# Editing a minibinder against a clostridial YlbF family regulator

The surface covered by the binder is a mostly helical face of a YlbF family regulator from Clostridia. Methionines, tyrosines and aliphatic side chains lie there among acidic, basic and neutral polar groups.

Target sequence: MDVIAIARQLGAAIQEDEKYKKLHEAKVAIDNDAEIQDMMAKIEELRVQYQAAATSETPDEKLMDKLDKDFQNVYTALMVTEGMSVYEGARKELDDMMNFIMQILYLSVNGEDPATCDPAAHNCGPDCSSCAGC

Starting design, a helical minibinder of 81 residues: GEYEGAFWEAFKEFFFLLQRLEARGDDDVPALQAAQQKLRSAFDELMRSGEASEERQELYSRMLAFAYYLLDEFEESARRQ

Modelled complex:
Amino acid sequence: MDVIAIARQLGAAIQEDEKYKKLHEAKVAIDNDAEIQDMMAKIEELRVQYQAAATSETPDEKLMDKLDKDFQNVYTALMVTEGMSVYEGARKELDDMMNFIMQILYLSVNGEDPATCDPAAHNCGPDCSSCAGC
Amino acid sequence: GEYEGAFWEAFKEFFFLLQRLEARGDDDVPALQAAQQKLRSAFDELMRSGEASEERQELYSRMLAFAYYLLDEFEESARRQ
């Protein structure tokens, strides 16, 4: 039983999983959404204007406040789009699967039976600073 | 509050690092990943603290999702090199 060969097989299976494909599709949808891309371009424009105002010889505090408000408004509008909502959901689903897999591996190293262990009851991996049990 | 400040600081660090890497044509994915992990940790601590109103929690969650999107785009771009 070659542990590394099995790990490579797991990697291939992850790439064929619907959660992986769904995340990729969500990214492509964002990339092809003209409204989202226009908002991202506007955010970048506002950031550049803010930096220029902040580093000028006589910083214009009223302009900087307006740019900050405009930034927050566009940013909030971007974040409520269907495309960003779909992406957030797809990211969460993939992350949940990966966390589940990682917890099974962690419990296995700690001597629990990988076929029956309960990752939901134990949530402490190698990077445990914020973990809950598993 | 203290936790909101830490989250905003981590967000600025992520965004500033991304801008610098792009401006230089530098594809240092591990550095950007580390900044994103710090942002995620700050987010988790902020949510556990109870400091943020429901409205602000939604804003911060959306900010975190956007950082993930930007990291994914950066990683994809670096992979093509």

Every structure and outcome here reflects a computer model's reading of the interface, and none is a laboratory measurement. The starting design cannot be placed on the target with confidence. It serves as the first running best, and each round edits whichever design currently holds that place.

## Round 1: binder position 73

Changing glutamate 73 to asparagine leaves predicted binding about the same. The edit removes a negative charge from helix 3, but neither version has a reliable placement from which to read contacts. The starting design stays.

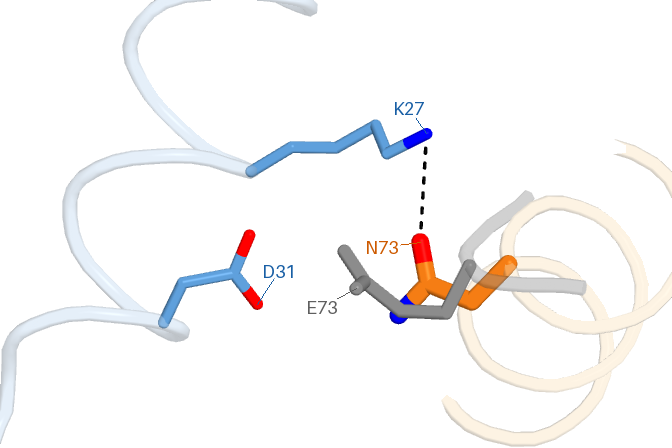
Glutamate 73 to asparagine, with the old side chain in gray, the new one in orange, and target Lys27 and Asp31 in blue. These views use one predicted model apiece and draw its polar contacts as dashes; the description keeps to bonds found in a majority of the models.

## Round 2: binder positions 63 and 69

Two helix 3 edits, methionine 63 to leucine and tyrosine 69 to methionine, give essentially unchanged predicted affinity. In this variant, binder Leu63 rests against target Tyr75 and Met79, and binder Met69 against target Tyr87. These hydrophobic contacts bring no overall gain, and neither edit is kept.

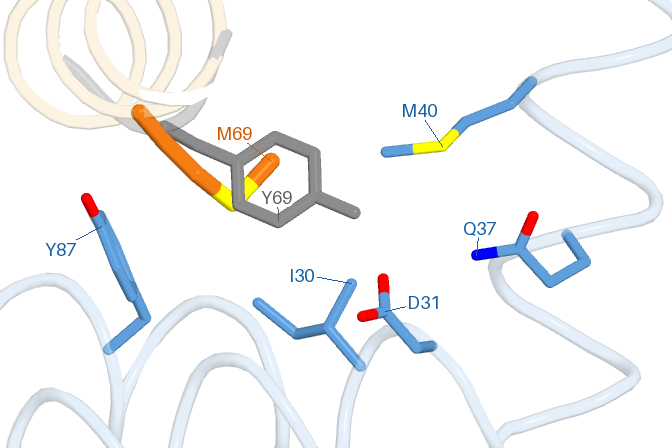
Tyrosine 69 to methionine, with target Ile30, Asp31, Gln37, Met40 and Tyr87.

## Round 3: binder positions 8 and 73

With tryptophan 8 to tyrosine and glutamate 73 to arginine, predicted binding is stronger. Binder Tyr8, on helix 1, makes no consistent contact, while Arg73 just brushes target Lys27, Asp31, Gln37 and Met40. A positive side chain may suit the neighborhood of target Asp31 better than a negative one, but the contacts are faint and neither edit is tested alone. Both enter the running best.

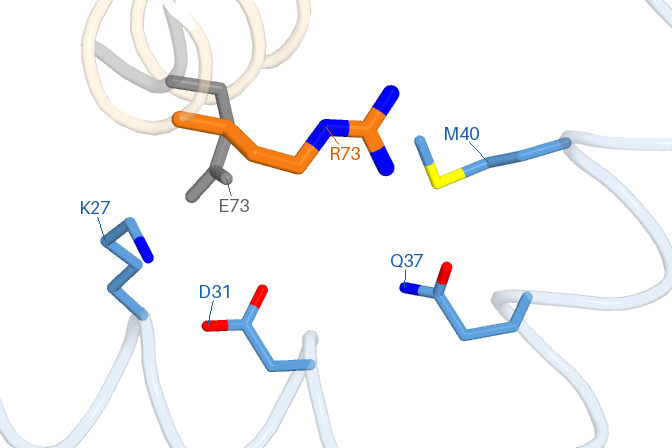
Glutamate 73 to arginine, with target Lys27, Asp31, Gln37 and Met40.

## Round 4: binder position 69

Editing tyrosine 69 to arginine makes predicted affinity far lower. Binder Tyr69 lies against target Lys27, Ile30, Met40 and Tyr87, hydrogen-bonds to Asp31 and Gln37, and shares a backbone hydrogen bond with Tyr87. With arginine, the binder's placement becomes uncertain. A flexible, charged chain probably cannot replace a ring that offers both a hydrophobic face and a polar tip. Tyrosine stays.

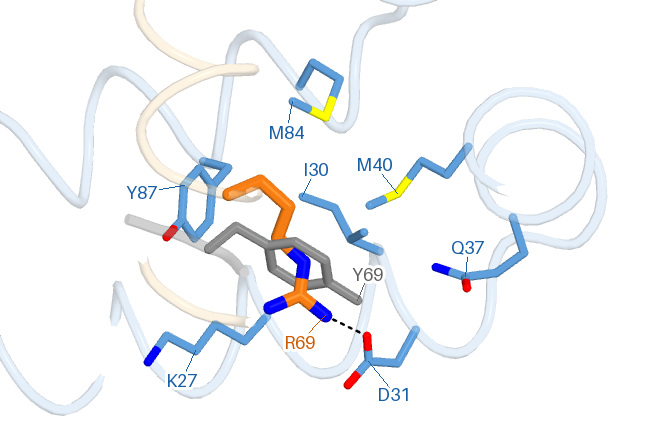
Tyrosine 69 to arginine, among target residues including Lys27, Asp31, Gln37 and Tyr87.

## Round 5: binder position 59

The design carrying leucine 59 to tyrosine is predicted to bind better. On helix 3, leucine only grazes target Met79, whereas tyrosine sits against both Tyr75 and Met79. The larger ring plausibly covers more of this hydrophobic patch. Binder Gln19 also gains packing against target Arg47, and this design becomes the running best.

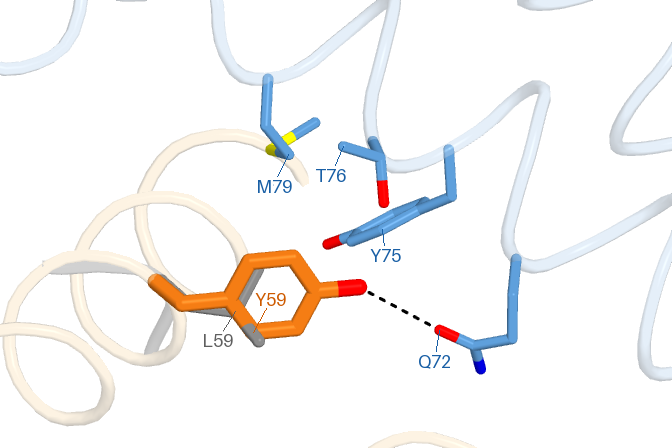
Leucine 59 to tyrosine, with target Gln72, Tyr75, Thr76 and Met79.

## Round 6: binder position 62

After arginine 62 to histidine, predicted binding is weaker. Binder Arg62, on helix 3, leans on target Met79, hydrogen-bonds to its backbone and forms a salt bridge with target Glu88. Histidine retains only the packing, probably because it is shorter and mostly uncharged. The edit is dropped.

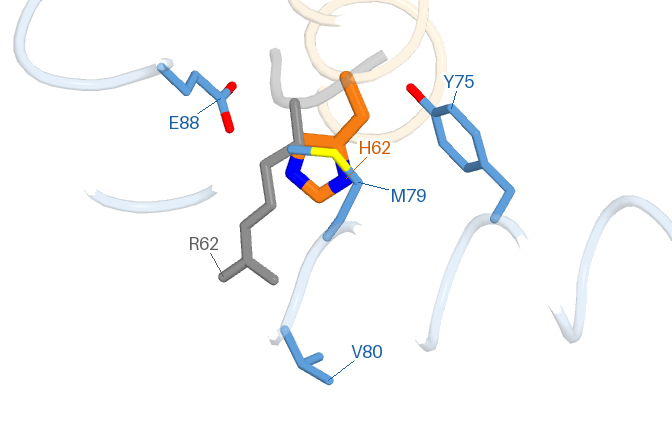
Arginine 62 to histidine, with target Tyr75, Met79, Val80 and Glu88.

## Round 7: binder position 40

Switching arginine 40 to lysine has little effect on predicted affinity. This helix 2 position loses its salt bridge to target Asp95, while binder Phe15 gains contact with target Phe71. Either the bridge contributes little or the new packing offsets it. The running best is unchanged.

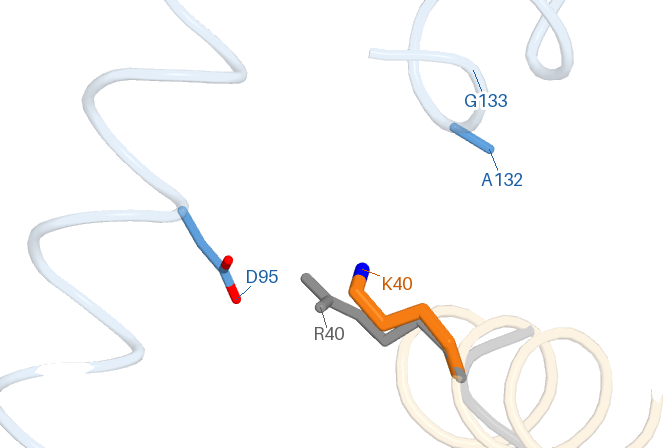
Arginine 40 to lysine, with target Asp95, Ala132 and Gly133.

## Round 8: binder position 69

The edit is tyrosine 69 to valine, and the design is predicted to bind far worse. No dependable arrangement of the complex remains. Valine is hydrophobic, but it has no hydroxyl for target Asp31 and Gln37 and is probably too short to span Ile30, Met40 and Tyr87. The edit is discarded.

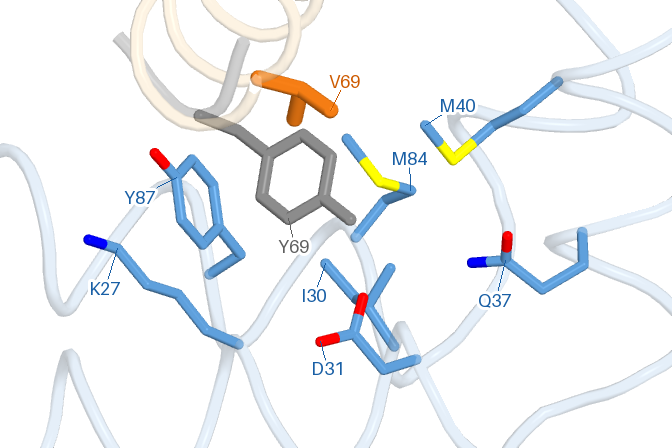
Tyrosine 69 to valine, among target residues including Ile30, Met40, Met84 and Tyr87.

## Round 9: binder positions 44 and 48

Together, aspartate 44 to tryptophan and arginine 48 to methionine lower predicted affinity. Neither original helix 2 residue holds a target contact, and of the replacements only Trp44 skims target Pro126. Binder Tyr8 gains packing with target Gln72 and Tyr75 and a hydrogen bond to the Asp68 backbone. However, binder Arg40 loses its bridge to target Asp95, and binder Tyr69 its hydrogen bond to target Gln37. The losses may outweigh the gains, and neither edit is kept.

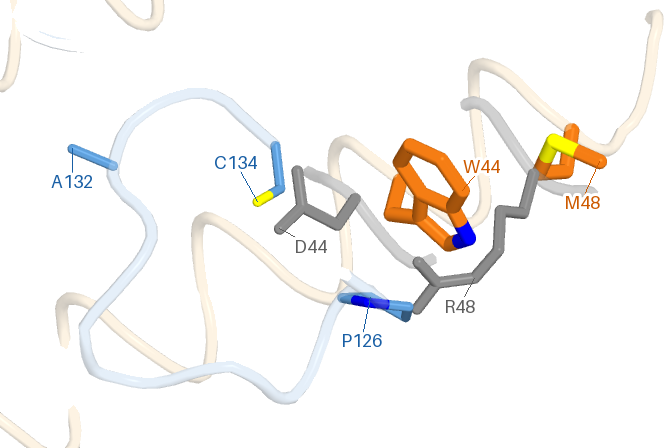
Aspartate 44 to tryptophan and arginine 48 to methionine, with target Pro126, Ala132 and Cys134.

## Round 10: binder position 19

Changing glutamine 19 to isoleucine weakens predicted binding. From helix 1, glutamine both touches and hydrogen-bonds to target Arg47. Isoleucine keeps the packing but has no polar group for the bond, and binder Arg40 also loses its bridge to target Asp95. Either loss could contribute. Glutamine stays.

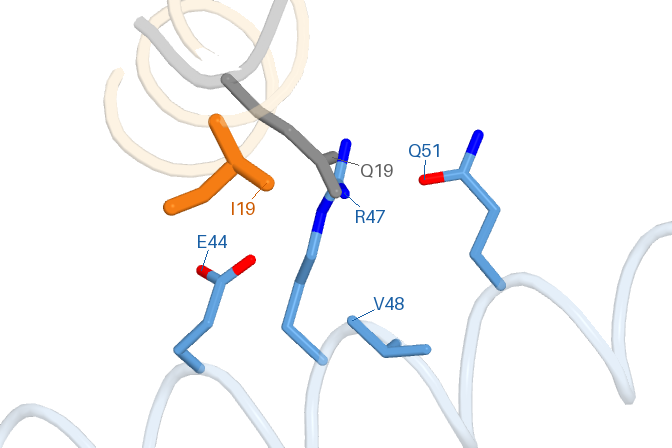
Glutamine 19 to isoleucine, with target Glu44, Arg47, Val48 and Gln51.

## Round 11: binder positions 62 and 76

With arginine 62 to glutamate and glutamate 76 to alanine, the design is predicted to bind worse. Binder Glu62 still meets target Met79 but puts a negative charge against target Glu88. On the same helix, Ala76 gives up a salt bridge to target Lys27 while removing a like charge near target Asp31.

Binder Asp72 gains a hydrogen bond to target Tyr87 and a bridge to target Arg91, and binder Arg73 a hydrogen bond to target Gln37. Repulsion at position 62 may outweigh these gains, though the edits are not separated. Both are dropped.

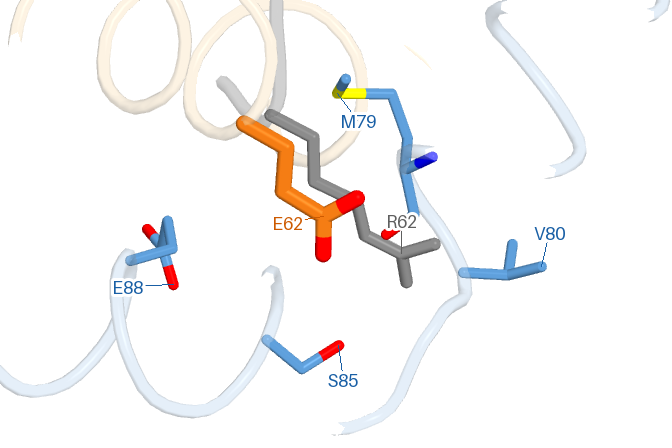
Arginine 62 to glutamate, with target Met79, Val80, Ser85 and Glu88.

## Round 12: binder positions 62 and 68

Pairing arginine 62 to glutamate with tyrosine 68 to asparagine makes predicted binding far weaker. The binder no longer has a convincing position on the target. Besides reversing the charge facing target Glu88, the pair removes a helix 3 ring that lies against target Tyr87 and Arg91. The steeper fall than in round 11 suggests that ring matters, although the variants also differ at binder position 76. Neither edit is retained.

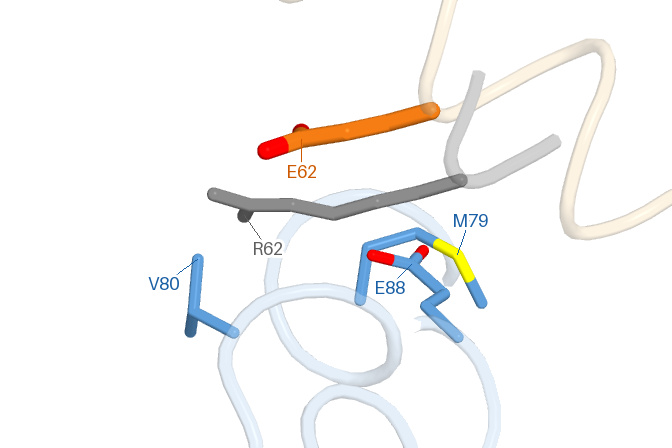
Arginine 62 to glutamate, with target Met79, Val80 and Glu88.

## Round 13: binder position 62

On its own, arginine 62 to aspartate gives far lower predicted affinity. The complex is too uncertain for new contacts to be read. A short acid would be expected to repel target Glu88 and could not donate arginine's hydrogen bond to the target Met79 backbone. Arginine stays.

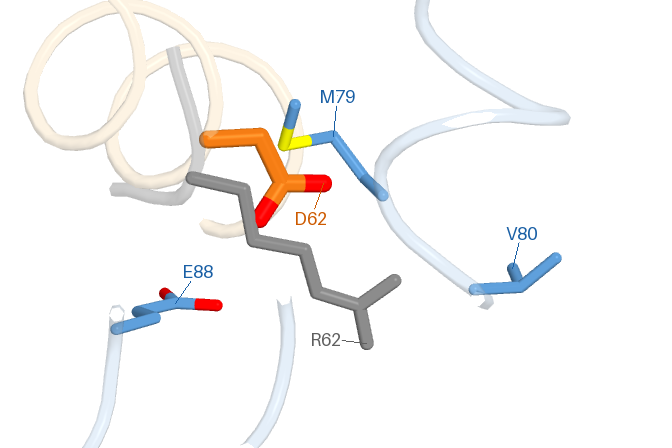
Arginine 62 to aspartate, with target Met79, Val80 and Glu88.

## Round 14: binder positions 40 and 62

This round combines arginine 40 to glutamate with arginine 62 to histidine, and predicted binding is weaker. Binder Glu40 loses touch with target Asp95. Binder His62 contacts target Met79 and Ser85 and hydrogen-bonds to the Met79 backbone and Glu88, but forms no salt bridge. Binder Gln19, Ser61 and Tyr69 lose hydrogen bonds to target Arg47, Glu88 and Gln37, respectively. Histidine alone is already unfavorable in round 6, so the role of Glu40 is unclear. Both edits are set aside.

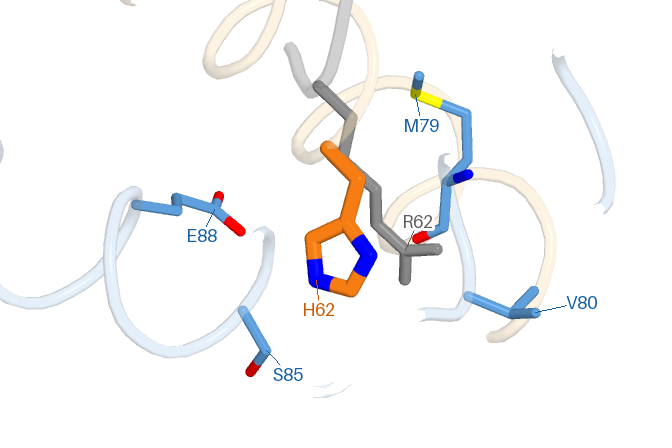
Arginine 62 to histidine, with target Met79, Val80, Ser85 and Glu88.

## Round 15: binder position 44

After aspartate 44 to glutamate, predicted affinity holds about level. Neither acid engages the target consistently, so a little more length with the same charge probably matters little. The edit is not carried forward.

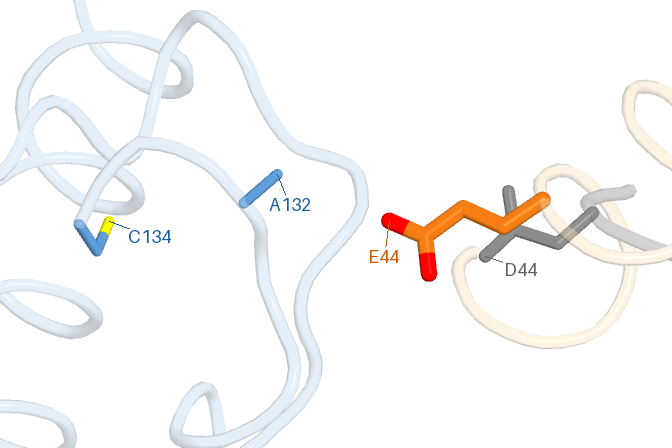
Aspartate 44 to glutamate, with target Ala132 and Cys134.

## Round 16: binder positions 16 and 40

Combining phenylalanine 16 to leucine with arginine 40 to lysine yields higher predicted affinity. On helix 1, binder Phe16 has no lasting contact, whereas Leu16 lightly meets target Arg47. Binder Lys40 again lacks the bridge to target Asp95. Since lysine alone is neutral in round 7, the gain appears to come from leucine, at least alongside lysine, though its faint contact does not explain why. Both edits join the running best.

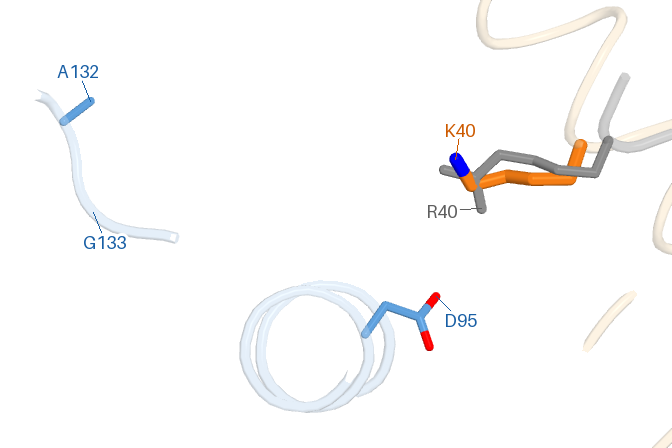
Arginine 40 to lysine, shown with target Asp95, Ala132 and Gly133.

## Round 17: binder position 15

Editing phenylalanine 15 to alanine strengthens predicted binding. The helix 1 ring rests on target Ile43 and Arg47, and alanine gives up those contacts, while binder Arg62 gains packing against target Ser85. Less bulk may let helix 3 settle more favorably, but the contacts do not establish this. The edit is carried forward.

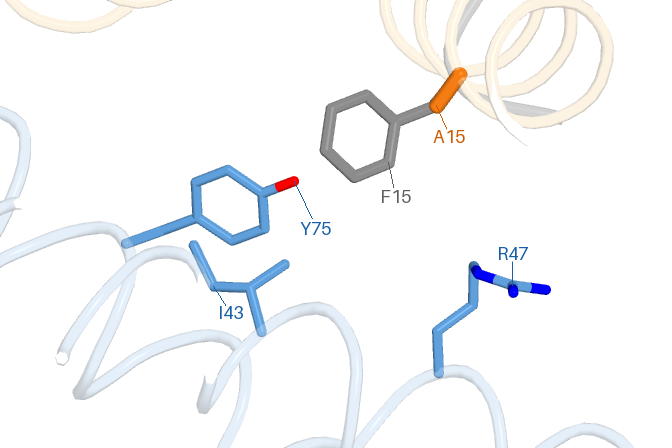
Phenylalanine 15 to alanine, with target Ile43, Arg47 and Tyr75.

## Round 18: binder positions 19 and 61

The variant with glutamine 19 to lysine and serine 61 to phenylalanine is predicted to bind far worse. It cannot be reliably positioned. In the running best, binder Gln19 lies against target Arg47, and binder Ser61, on helix 3, hydrogen-bonds to target Glu88. Lysine could repel the arginine, while phenylalanine removes a hydroxyl and could crowd the glutamate. Either may be responsible, and both are dropped.

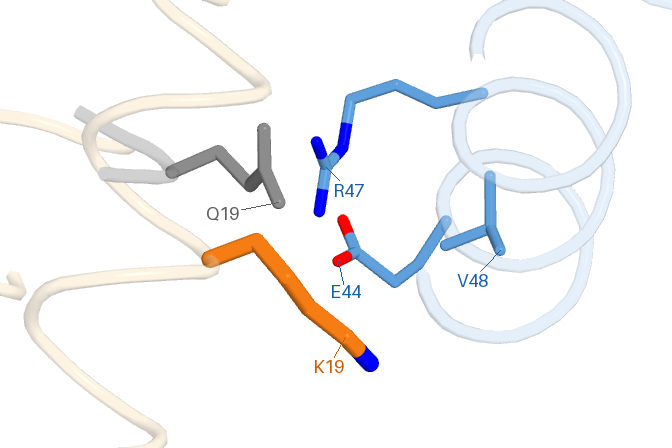
Glutamine 19 to lysine, with target Glu44, Arg47 and Val48.

## Round 19: binder positions 59 and 73

With tyrosine 59 to leucine and arginine 73 to glutamate, predicted affinity is far lower. Both edits restore starting residues, and confidence in the binder's placement disappears. The pair removes the ring against target Tyr75 and Met79 and the arginine now resting on target Lys27. This agrees with rounds 3 and 5 without showing each edit's share. The running best stands.

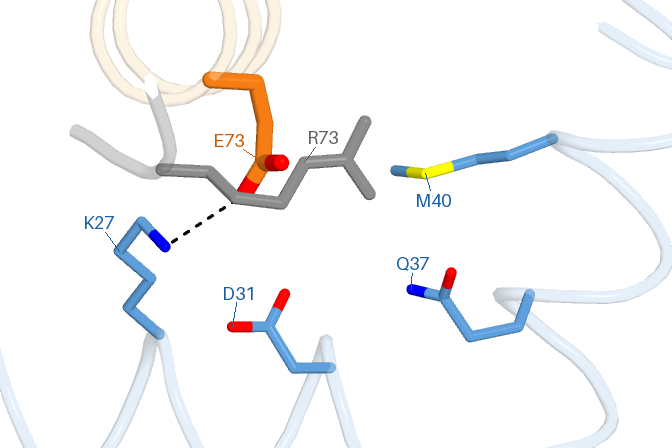
Arginine 73 to glutamate, with target Lys27, Asp31, Gln37 and Met40.

## The overall best design

The design from round 17 is the overall best, with a confidently modelled interface and far stronger predicted binding than the start. It carries tryptophan 8 to tyrosine, phenylalanine 15 to alanine, phenylalanine 16 to leucine, arginine 40 to lysine, leucine 59 to tyrosine and glutamate 73 to arginine.

Final sequence: GEYEGAFYEAFKEFALLLQRLEARGDDDVPALQAAQQKLKSAFDELMRSGEASEERQEYYSRMLAFAYYLLDRFEESARRQ

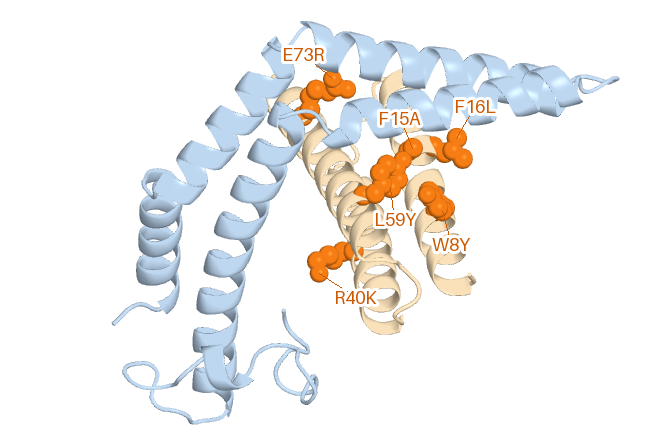
The whole final complex, with the target in pale blue, the binder in pale orange, and side chains that differ from the start as orange spheres.

## What this target wants from a binder

The predictions favor an interface carried by binder helix 3. At position 69 they favor tyrosine, which combines packing against target Lys27, Ile30, Met40 and Tyr87 with hydrogen bonds to Asp31 and Gln37. At binder position 62 they favor arginine, long and positive enough to reach the target Met79 backbone and pair with Glu88. At binder position 59, tyrosine is preferred over leucine against target Tyr75 and Met79.

Other modelled contacts are not tested individually. Binder Phe11, Met63 and Phe66 add hydrophobic cover around that same patch. Binder Ser61 and Ala65 offer small side chains to target Glu88, binder Tyr68 and Asp72 engage target Tyr87, and binder Arg73 and Glu76 meet target Lys27.

On binder helix 1, the predictions favor alanine at 15 and leucine at 16 over phenylalanine, and polar glutamine over isoleucine at 19. The helix 2 salt bridge to target Asp95 appears dispensable. The predictions disfavor acids or histidine at binder position 62 and arginine or valine at 69. On the less certain evidence of paired edits, they also disfavor bulk at 61, loss of the ring at 68, a positive charge at 19, an acid at 73 and large hydrophobic residues at 44 and 48.